The binder covered a surface of the ribonuclease P protein component from Bacillota that runs across a β-sheet and its flanking helices. This surface offers hydrophobic patches, a strand edge open to backbone pairing, and many lysines and arginines.

Target sequence: MEECILERLASKEDFRRVYAGGNLKYGRYVVVTALPVDEEIVRVGFSVGRKVGNAVTRNRIKRRMREIVRGVSPELAPGYHIVIGAKRSSAAASFADLRADLLKAMQGLRCLPRMMNGGENA

Starting sequence of the 80-residue minibinder: DNEIKKYIKEIKRLYEEIRILLEEGKDEEAEKVVDKLVELIKKVEASSKDYLNFAYSIKIKAILLILGGDDFDDIEFDAV

In silico complex, binder last:
């Protein structure tokens, strides 16, 4: 498999289903919830509470989380619906710290494998 | 039965504890209580659909509290 198909998680009902049945992992800056599903793709959505900051701050956090996920999308395991929630602490995180935190949480949920450098490289 | 009703009552109590801990800024302690809540929900999974749906509604509310909201209206959702 040369690529994982990354799709959007679009509806509030889908977010509810992930929260109800999914497995949680807490980072310093994020809460990741992943629900195993019988699909050949991965779907990702983001959630940011109004108390995390003003609109500018919340949009920046969403943009950074989206960039991180798209940057590792080839490595994402298929068969998951994933919601990535930002904690209030994320407003003060550096990009590098947010990235490390998010990747670690996804690895703990097995929706991102351990980062063996390329596995199939060379 | 009486055992399931005891689990439901404890789920409600754990939710209130989570809310209080978060108001006190004790986020890591609140997360540990969410983990207890999730484990208790597993004991309700074999029960009636109504009890399980209620338990899941509490789980959802607890996760939303961790994210700084009381319900979906307090949370912005976006897709990748």
């Amino acid at each position: 498999m040369e690529e994982c198909i990354l799709e959007r998680l679009a509806s509030k009902e889908d977010f509810r289903r992930v929260y109800a049945g999914g497995n949680l992992k807490y980072g310093r800056y994020v809460v990741v919830t992943a629900l195993p599903v019988d699909e050949e793709i991965v779907r990702v959505g983001f959630s940011v509470g109004r108390k995390v900051g003003n609109a500018v701050t919340r949009n920046r956090i969403k943009r950074r989380m989206r960039e991180i996920v798209r940057g590792v999308s080839p490595e994402l395991a298929p068969g998951y619906h994933i919601v990535i929630g930002a904690k209030r602490s994320s407003a003060a995180a550096s990009f590098a710290d947010l990235r490390a935190d998010l990747l670690k949480a996804m690895q703990g949920l097995r929706c991102l494998p351990r980062m063996m450098n390329g596995g199939e490289n060379a | 039965d009486n055992e399931i009703k005891k689990y439901i009552k404890e789920i409600k109590r754990l939710y209130e504890e989570i809310r209080i801990l978060l108001e006190e800024g004790k986020d890591e302690e609140a997360e540990k209580v969410v983990d207890k809540l999730v484990e208790l929900i597993k004991k309700v999974e074999a029960s009636s659909k109504d009890y399980l749906n209620f338990a899941y509604s509490i789980k959802i509310k607890a996760i939303l509290l961790i994210l700084g909201g009381d319900d979906f209206d307090d949370i912005e959702f976006d897709a990748v």

The binder's second helix lay against target Y26, and its third against target Y19, A20, L24 and V31. Its acidic tail paired as a strand with target F46 and V48 and formed salt bridges to R58, K62 and R66. All structures and changes in binding described here were computed, not measured. Each variant was compared with its parent, the best design up to that point.

## Variant 1: E31R, F77A, A79M, V80F

Together, E31R, F77A, A79M and V80F gave a far lower predicted affinity than the starting design. At binder position 31, a salt bridge to target K87 gave way to neighbouring positive charges. A77 only grazed target F15, where the phenylalanine had rested, while M79 and F80 lost their backbone hydrogen bonds to the target. Pairing with target V48 and R50 also disappeared. Repulsion and a loosened strand probably both mattered, though their effects could not be separated.

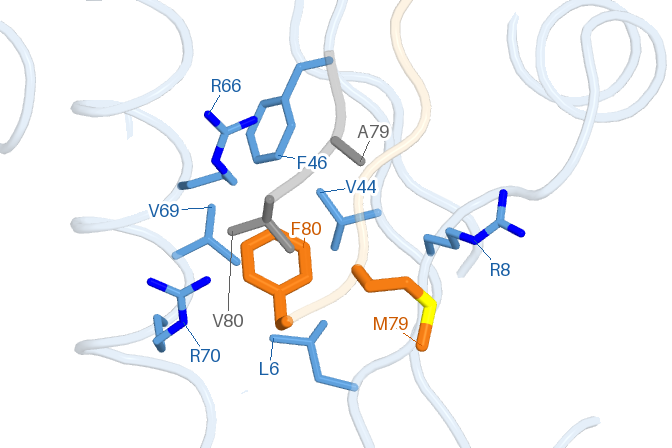
V80F and A79M near target R8, V44 and F46, with the old binder laid onto the new pose, old side chains gray, new ones orange and target residues blue. These views use one predicted model apiece and draw its polar contacts as dashes; the discussion ignores those that don't recur across predictions.

## Variant 2: V34L

V34L scored above the starting design and became the parent. In the binder's second helix, valine had touched only target Y26, whereas the longer leucine also reached L24. Fuller coverage of this hydrophobic patch is the likely explanation, although a salt bridge also appeared between binder D73 and target K12.

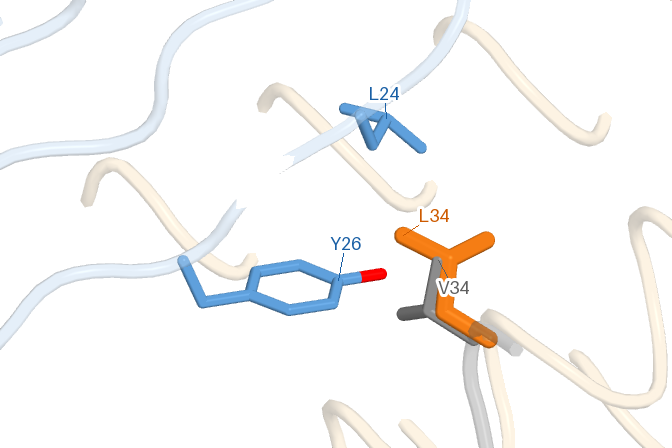
V34L beside target L24 and Y26.

## Variant 3: E31Q, I63Y, F77Y, V80I

The combination of E31Q, I63Y, F77Y and V80I scored far below the parent. Q31 kept a hydrogen bond to target K87 but gave up the charge pairing. The other side chains gained contacts: Y63 with target V31 and T33, Y77 with K12 and Y19, and I80 with E7 and R8. The lost salt bridge or the added bulk may have been costly, but the contacts did not clearly explain so large a drop.

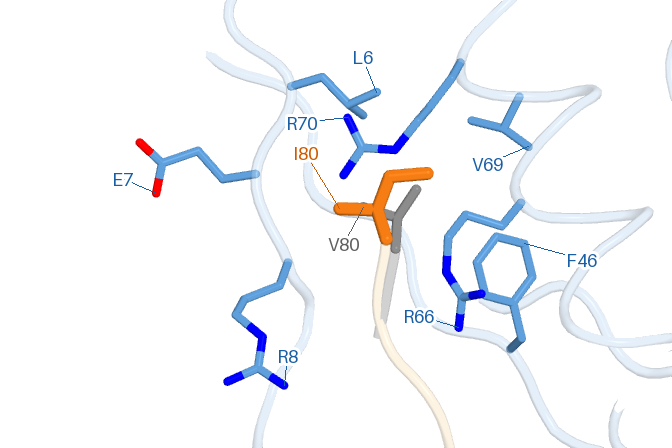
V80I among target L6, F46, R66, V69 and R70.

## Variant 4: I63L

With I63L, predicted affinity was about the same, and the parent was kept. Both isomers lay against target Y19 and L24 from the third helix, suggesting that either shape suited this patch. Elsewhere, binder G68 gained a backbone hydrogen bond to target K51, while V80 lost its bond to target R70.

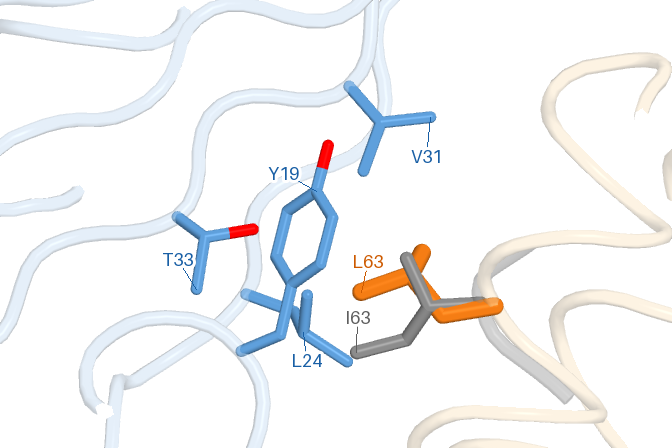
I63L with target Y19, L24, V31 and T33.

## Variant 5: K59R

Predicted affinity was far lower with K59R, and the variant was set aside. Like the lysine, this third-helix arginine donated hydrogen bonds to the backbone of target Y19, A20 and G22, at a helix end where a positive charge is usually welcome. It also touched G21. These contacts did not account for the loss.

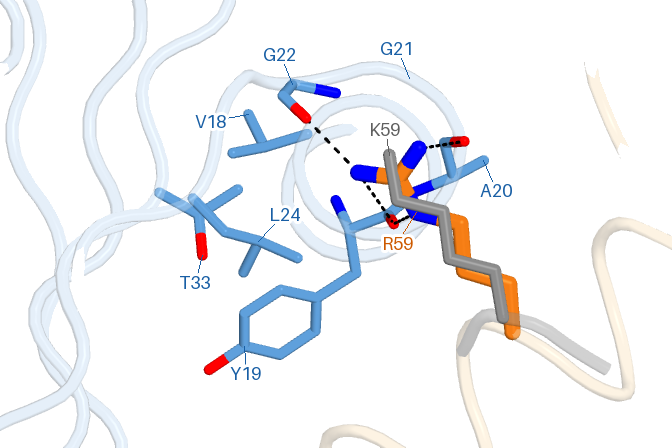
K59R near target Y19, A20, G21 and G22.

## Variant 6: A79S

A79S scored about level with the parent, which stayed in place. In the binder's strand, serine preserved alanine's contact with target R8 and its backbone hydrogen bond to R66. The added hydroxyl found no target partner here, which may be why little changed.

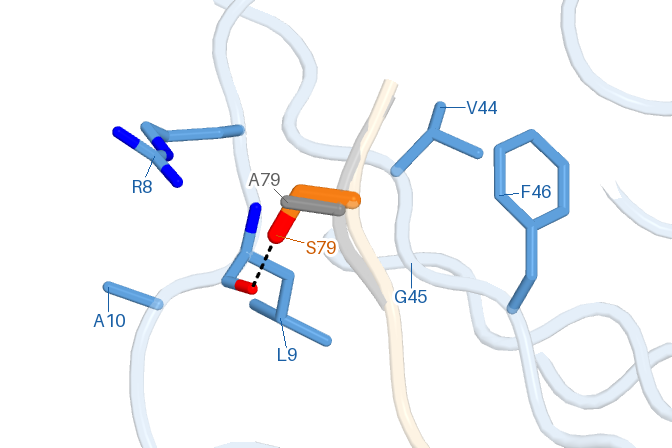
A79S alongside target R8, L9 and V44.

## Variant 7: F77Y

F77Y left predicted affinity essentially unchanged and was not adopted. The ring still sat against target F15 and S47, and now reached K12 as well. Since tyrosine was tolerated alone, the drop in variant 3 probably arose from the other substitutions or from their combination.

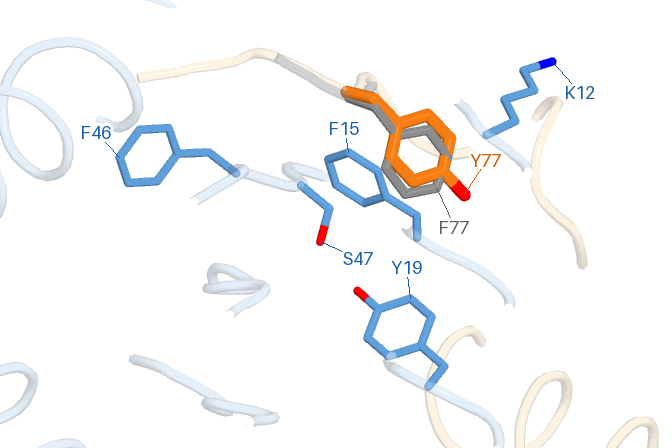
F77Y next to target K12, F15 and S47.

## Variant 8: D73E

The D73E variant scored much like the parent, so aspartate remained. This loop position kept its backbone hydrogen bond to target R50 but lost the salt bridge to K12. That bridge apparently contributed little, as is common for exposed charge pairs, which supports the hydrophobic explanation for V34L.

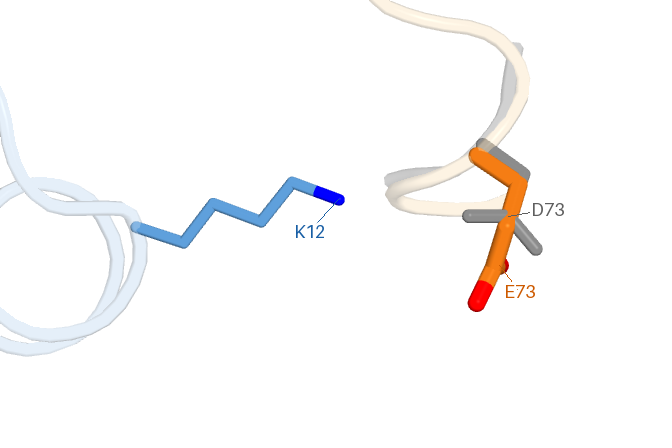
D73E and target K12.

## Variant 9: I66V, E76L, F77I, A79T

Combining I66V, E76L, F77I and A79T lowered predicted affinity. Uncharged L76 retained backbone pairing with target V48 but could not replace glutamate's salt bridges to R58 and K62. I77 exchanged contact with target S47 for K12, while V66 stayed peripheral and T79 behaved like alanine. Backbone pairing with target V44 and R50 was lost too. New contacts from binder L67 and D70 apparently did not compensate.

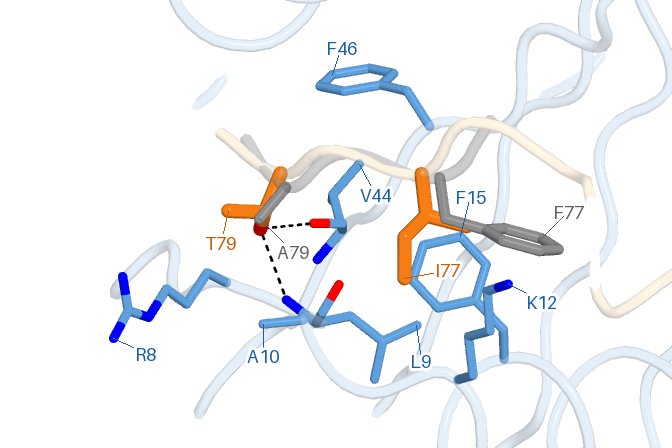
A79T and F77I near target R8, K12, F15 and F46.

## Variant 10: A55V, K59R, I75M, A79S

A55V, K59R, I75M and A79S together gave a higher predicted affinity, and all were carried forward with V34L in the new parent. Where I75 had touched only target S47, the longer, flexible methionine extended along S47, V48 and G49. S79 now hydrogen-bonded to the backbone of target L9, and binder G68 and D70 engaged target K51, although the salt bridge to K12 was lost. V55, like alanine before it, had no lasting target contact.

R59 made the same contacts as in variant 5, where it had scored far below its parent. Its effect therefore seems to have depended on, or been outweighed by, its companions. M75 was a plausible contributor but was never tested alone.

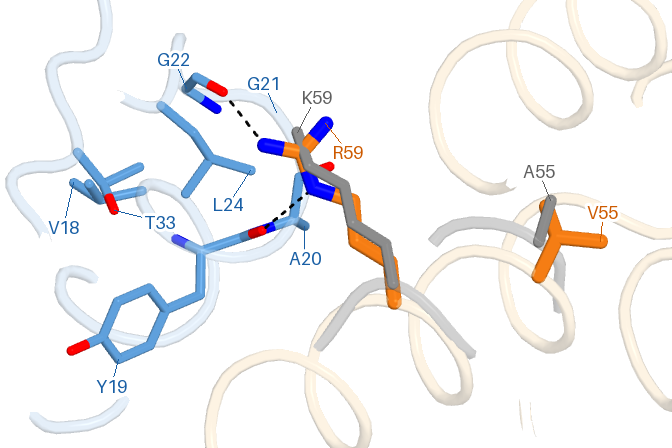
K59R and A55V, with target Y19, A20, G21 and G22.

## Variant 11: I63L

Repeated in the new parent, I63L made no clear difference to predicted affinity and was not kept. Leucine again covered target Y19 and L24. Binder L67 and F72 gained contact with Y19 while M75 slipped off target V48, changes that may have offset each other.

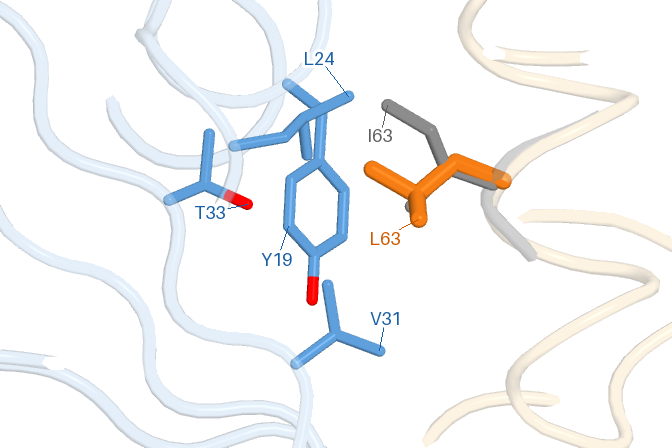
I63L facing target Y19 and L24, with V31 and T33 nearby.

## Variant 12: F77H

F77H scored below the parent. Histidine still touched target F15, but a hydrogen bond replaced the ring's packing against S47. Given that tyrosine had been tolerated, the site seems to prefer a six-membered aromatic ring to a smaller, more polar one, which costs more to remove from water.

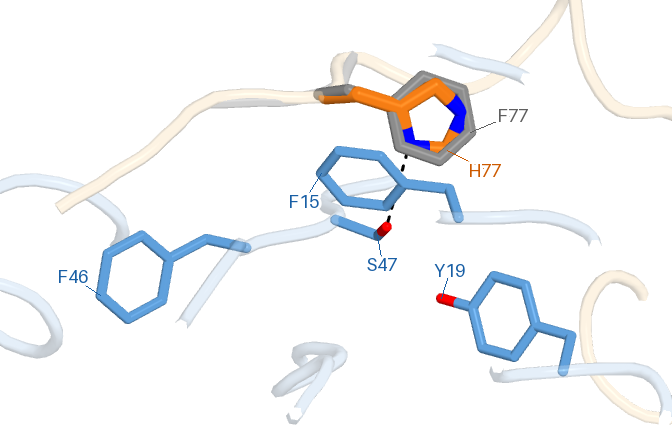
F77H beside target F15, Y19 and S47.

## Variant 13: L34F, R59E, L67I, V80D

With L34F, R59E, L67I and V80D, predicted affinity fell far below the parent's. V80 had nestled among target L6, V44 and F46. Aspartate gave up this hydrophobic pocket and the accompanying backbone hydrogen bonds for a salt bridge to R8. E59 could not donate hydrogen bonds to the target's helix end, and F34 lost contact with target L24, whereas I67 kept leucine's partners. The new negative charges looked poorly matched to their sites, though neither was tested separately.

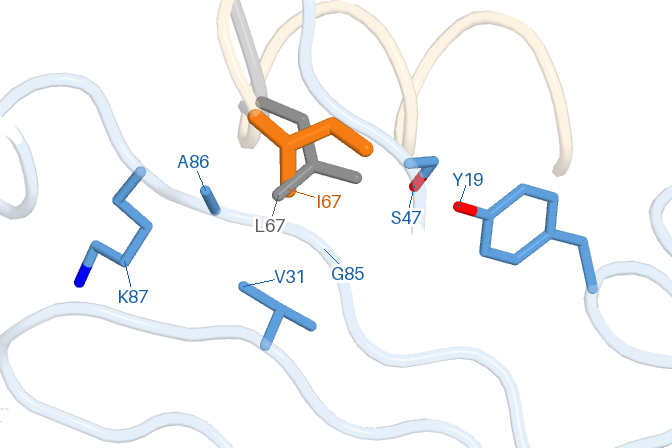
L67I near target V31, G85 and K87.

## Variant 14: R59M, M75F, E76D, D78E

The variant carrying R59M, M75F, E76D and D78E scored below the parent. D76 added a salt bridge to target R50, and E78 another to K62. However, M59 lost arginine's hydrogen bonds to the target backbone, F75 no longer touched target S47, and the binder's loop released target K51. The extra charge pairs seemingly could not make up for these losses.

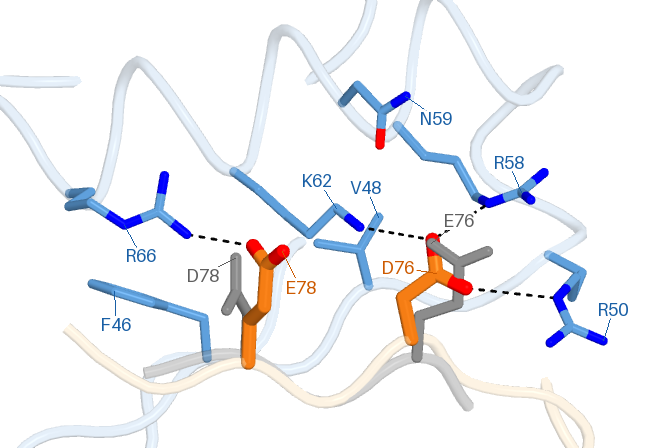
E76D and D78E among target R50, R58, K62 and R66.

## Variant 15: R59N, G68Y, E76W, F77W

R59N, G68Y, E76W and F77W resulted in a much lower predicted affinity, and the binder shifted on the target. Y68 took up a place along target S47, V48 and G49. W76 lost the strand pairing and salt bridges and moved to target K12 and F15, leaving W77 without a stable partner. The short N59 bonded only to the backbone of target Y19. The bulky rings may together have pushed the strand out of position.

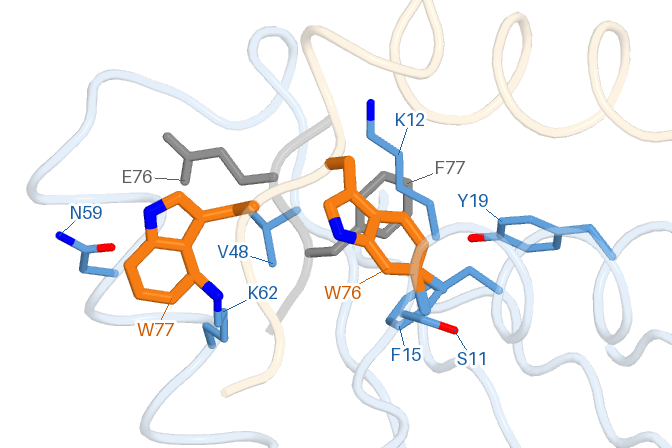
E76W and F77W with target K12, F15, V48 and K62.

## Variant 16: I4V

I4V scored on a par with the parent and was not retained. Neither side chain made a persistent target contact from the binder's first helix, consistent with the lack of effect.

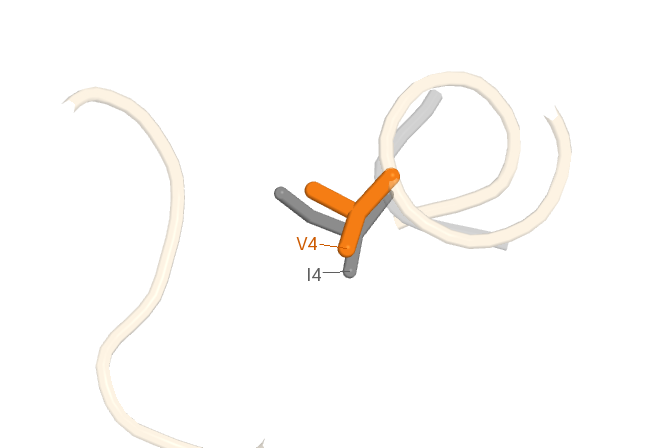
I4V, with no target residue close enough to be drawn.

## The resulting design and the target's preferences

Variant 10 was the best design overall, with a predicted affinity far higher than the starting design's and a confidently modelled interface. It carried V34L, A55V, K59R, I75M and A79S.

Final sequence: DNEIKKYIKEIKRLYEEIRILLEEGKDEEAEKVLDKLVELIKKVEASSKDYLNFVYSIRIKAILLILGGDDFDDMEFDSV

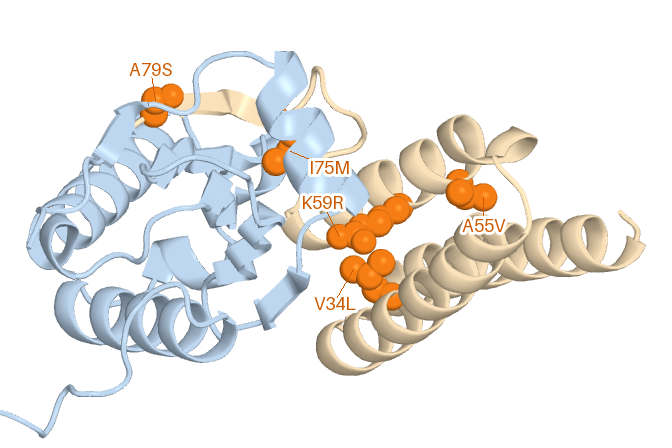
The whole final complex, with the target pale blue, the binder pale orange and the side chains that differ from the start as orange spheres.

The predictions favored a binder strand paired along the target's edge from V44 to R50. They were most consistent with acidic side chains at binder positions 76 and 78, facing target R58, K62 and R66, phenylalanine or tyrosine at 77 against target F15, a small residue at 79, and valine at 80 in the hydrophobic pocket. Methionine at 75 was favored as part of a combination.

On the binder's helices, the predictions favored leucine at 34 over target L24 and Y26, the only substitution to raise predicted affinity alone, and accepted isoleucine or leucine at 63. The best design also kept E31 opposite target K87 and a long, positive hydrogen-bond donor at 59, although arginine there scored well only alongside other changes.

Histidine at 77 was disfavored, as were combinations that put a positive charge beside target K87, an acid at binder 59 or 80, a hydrophobic residue at 76, or several bulky rings in the loop and strand. Extra contacts alone were no guarantee of higher predicted affinity.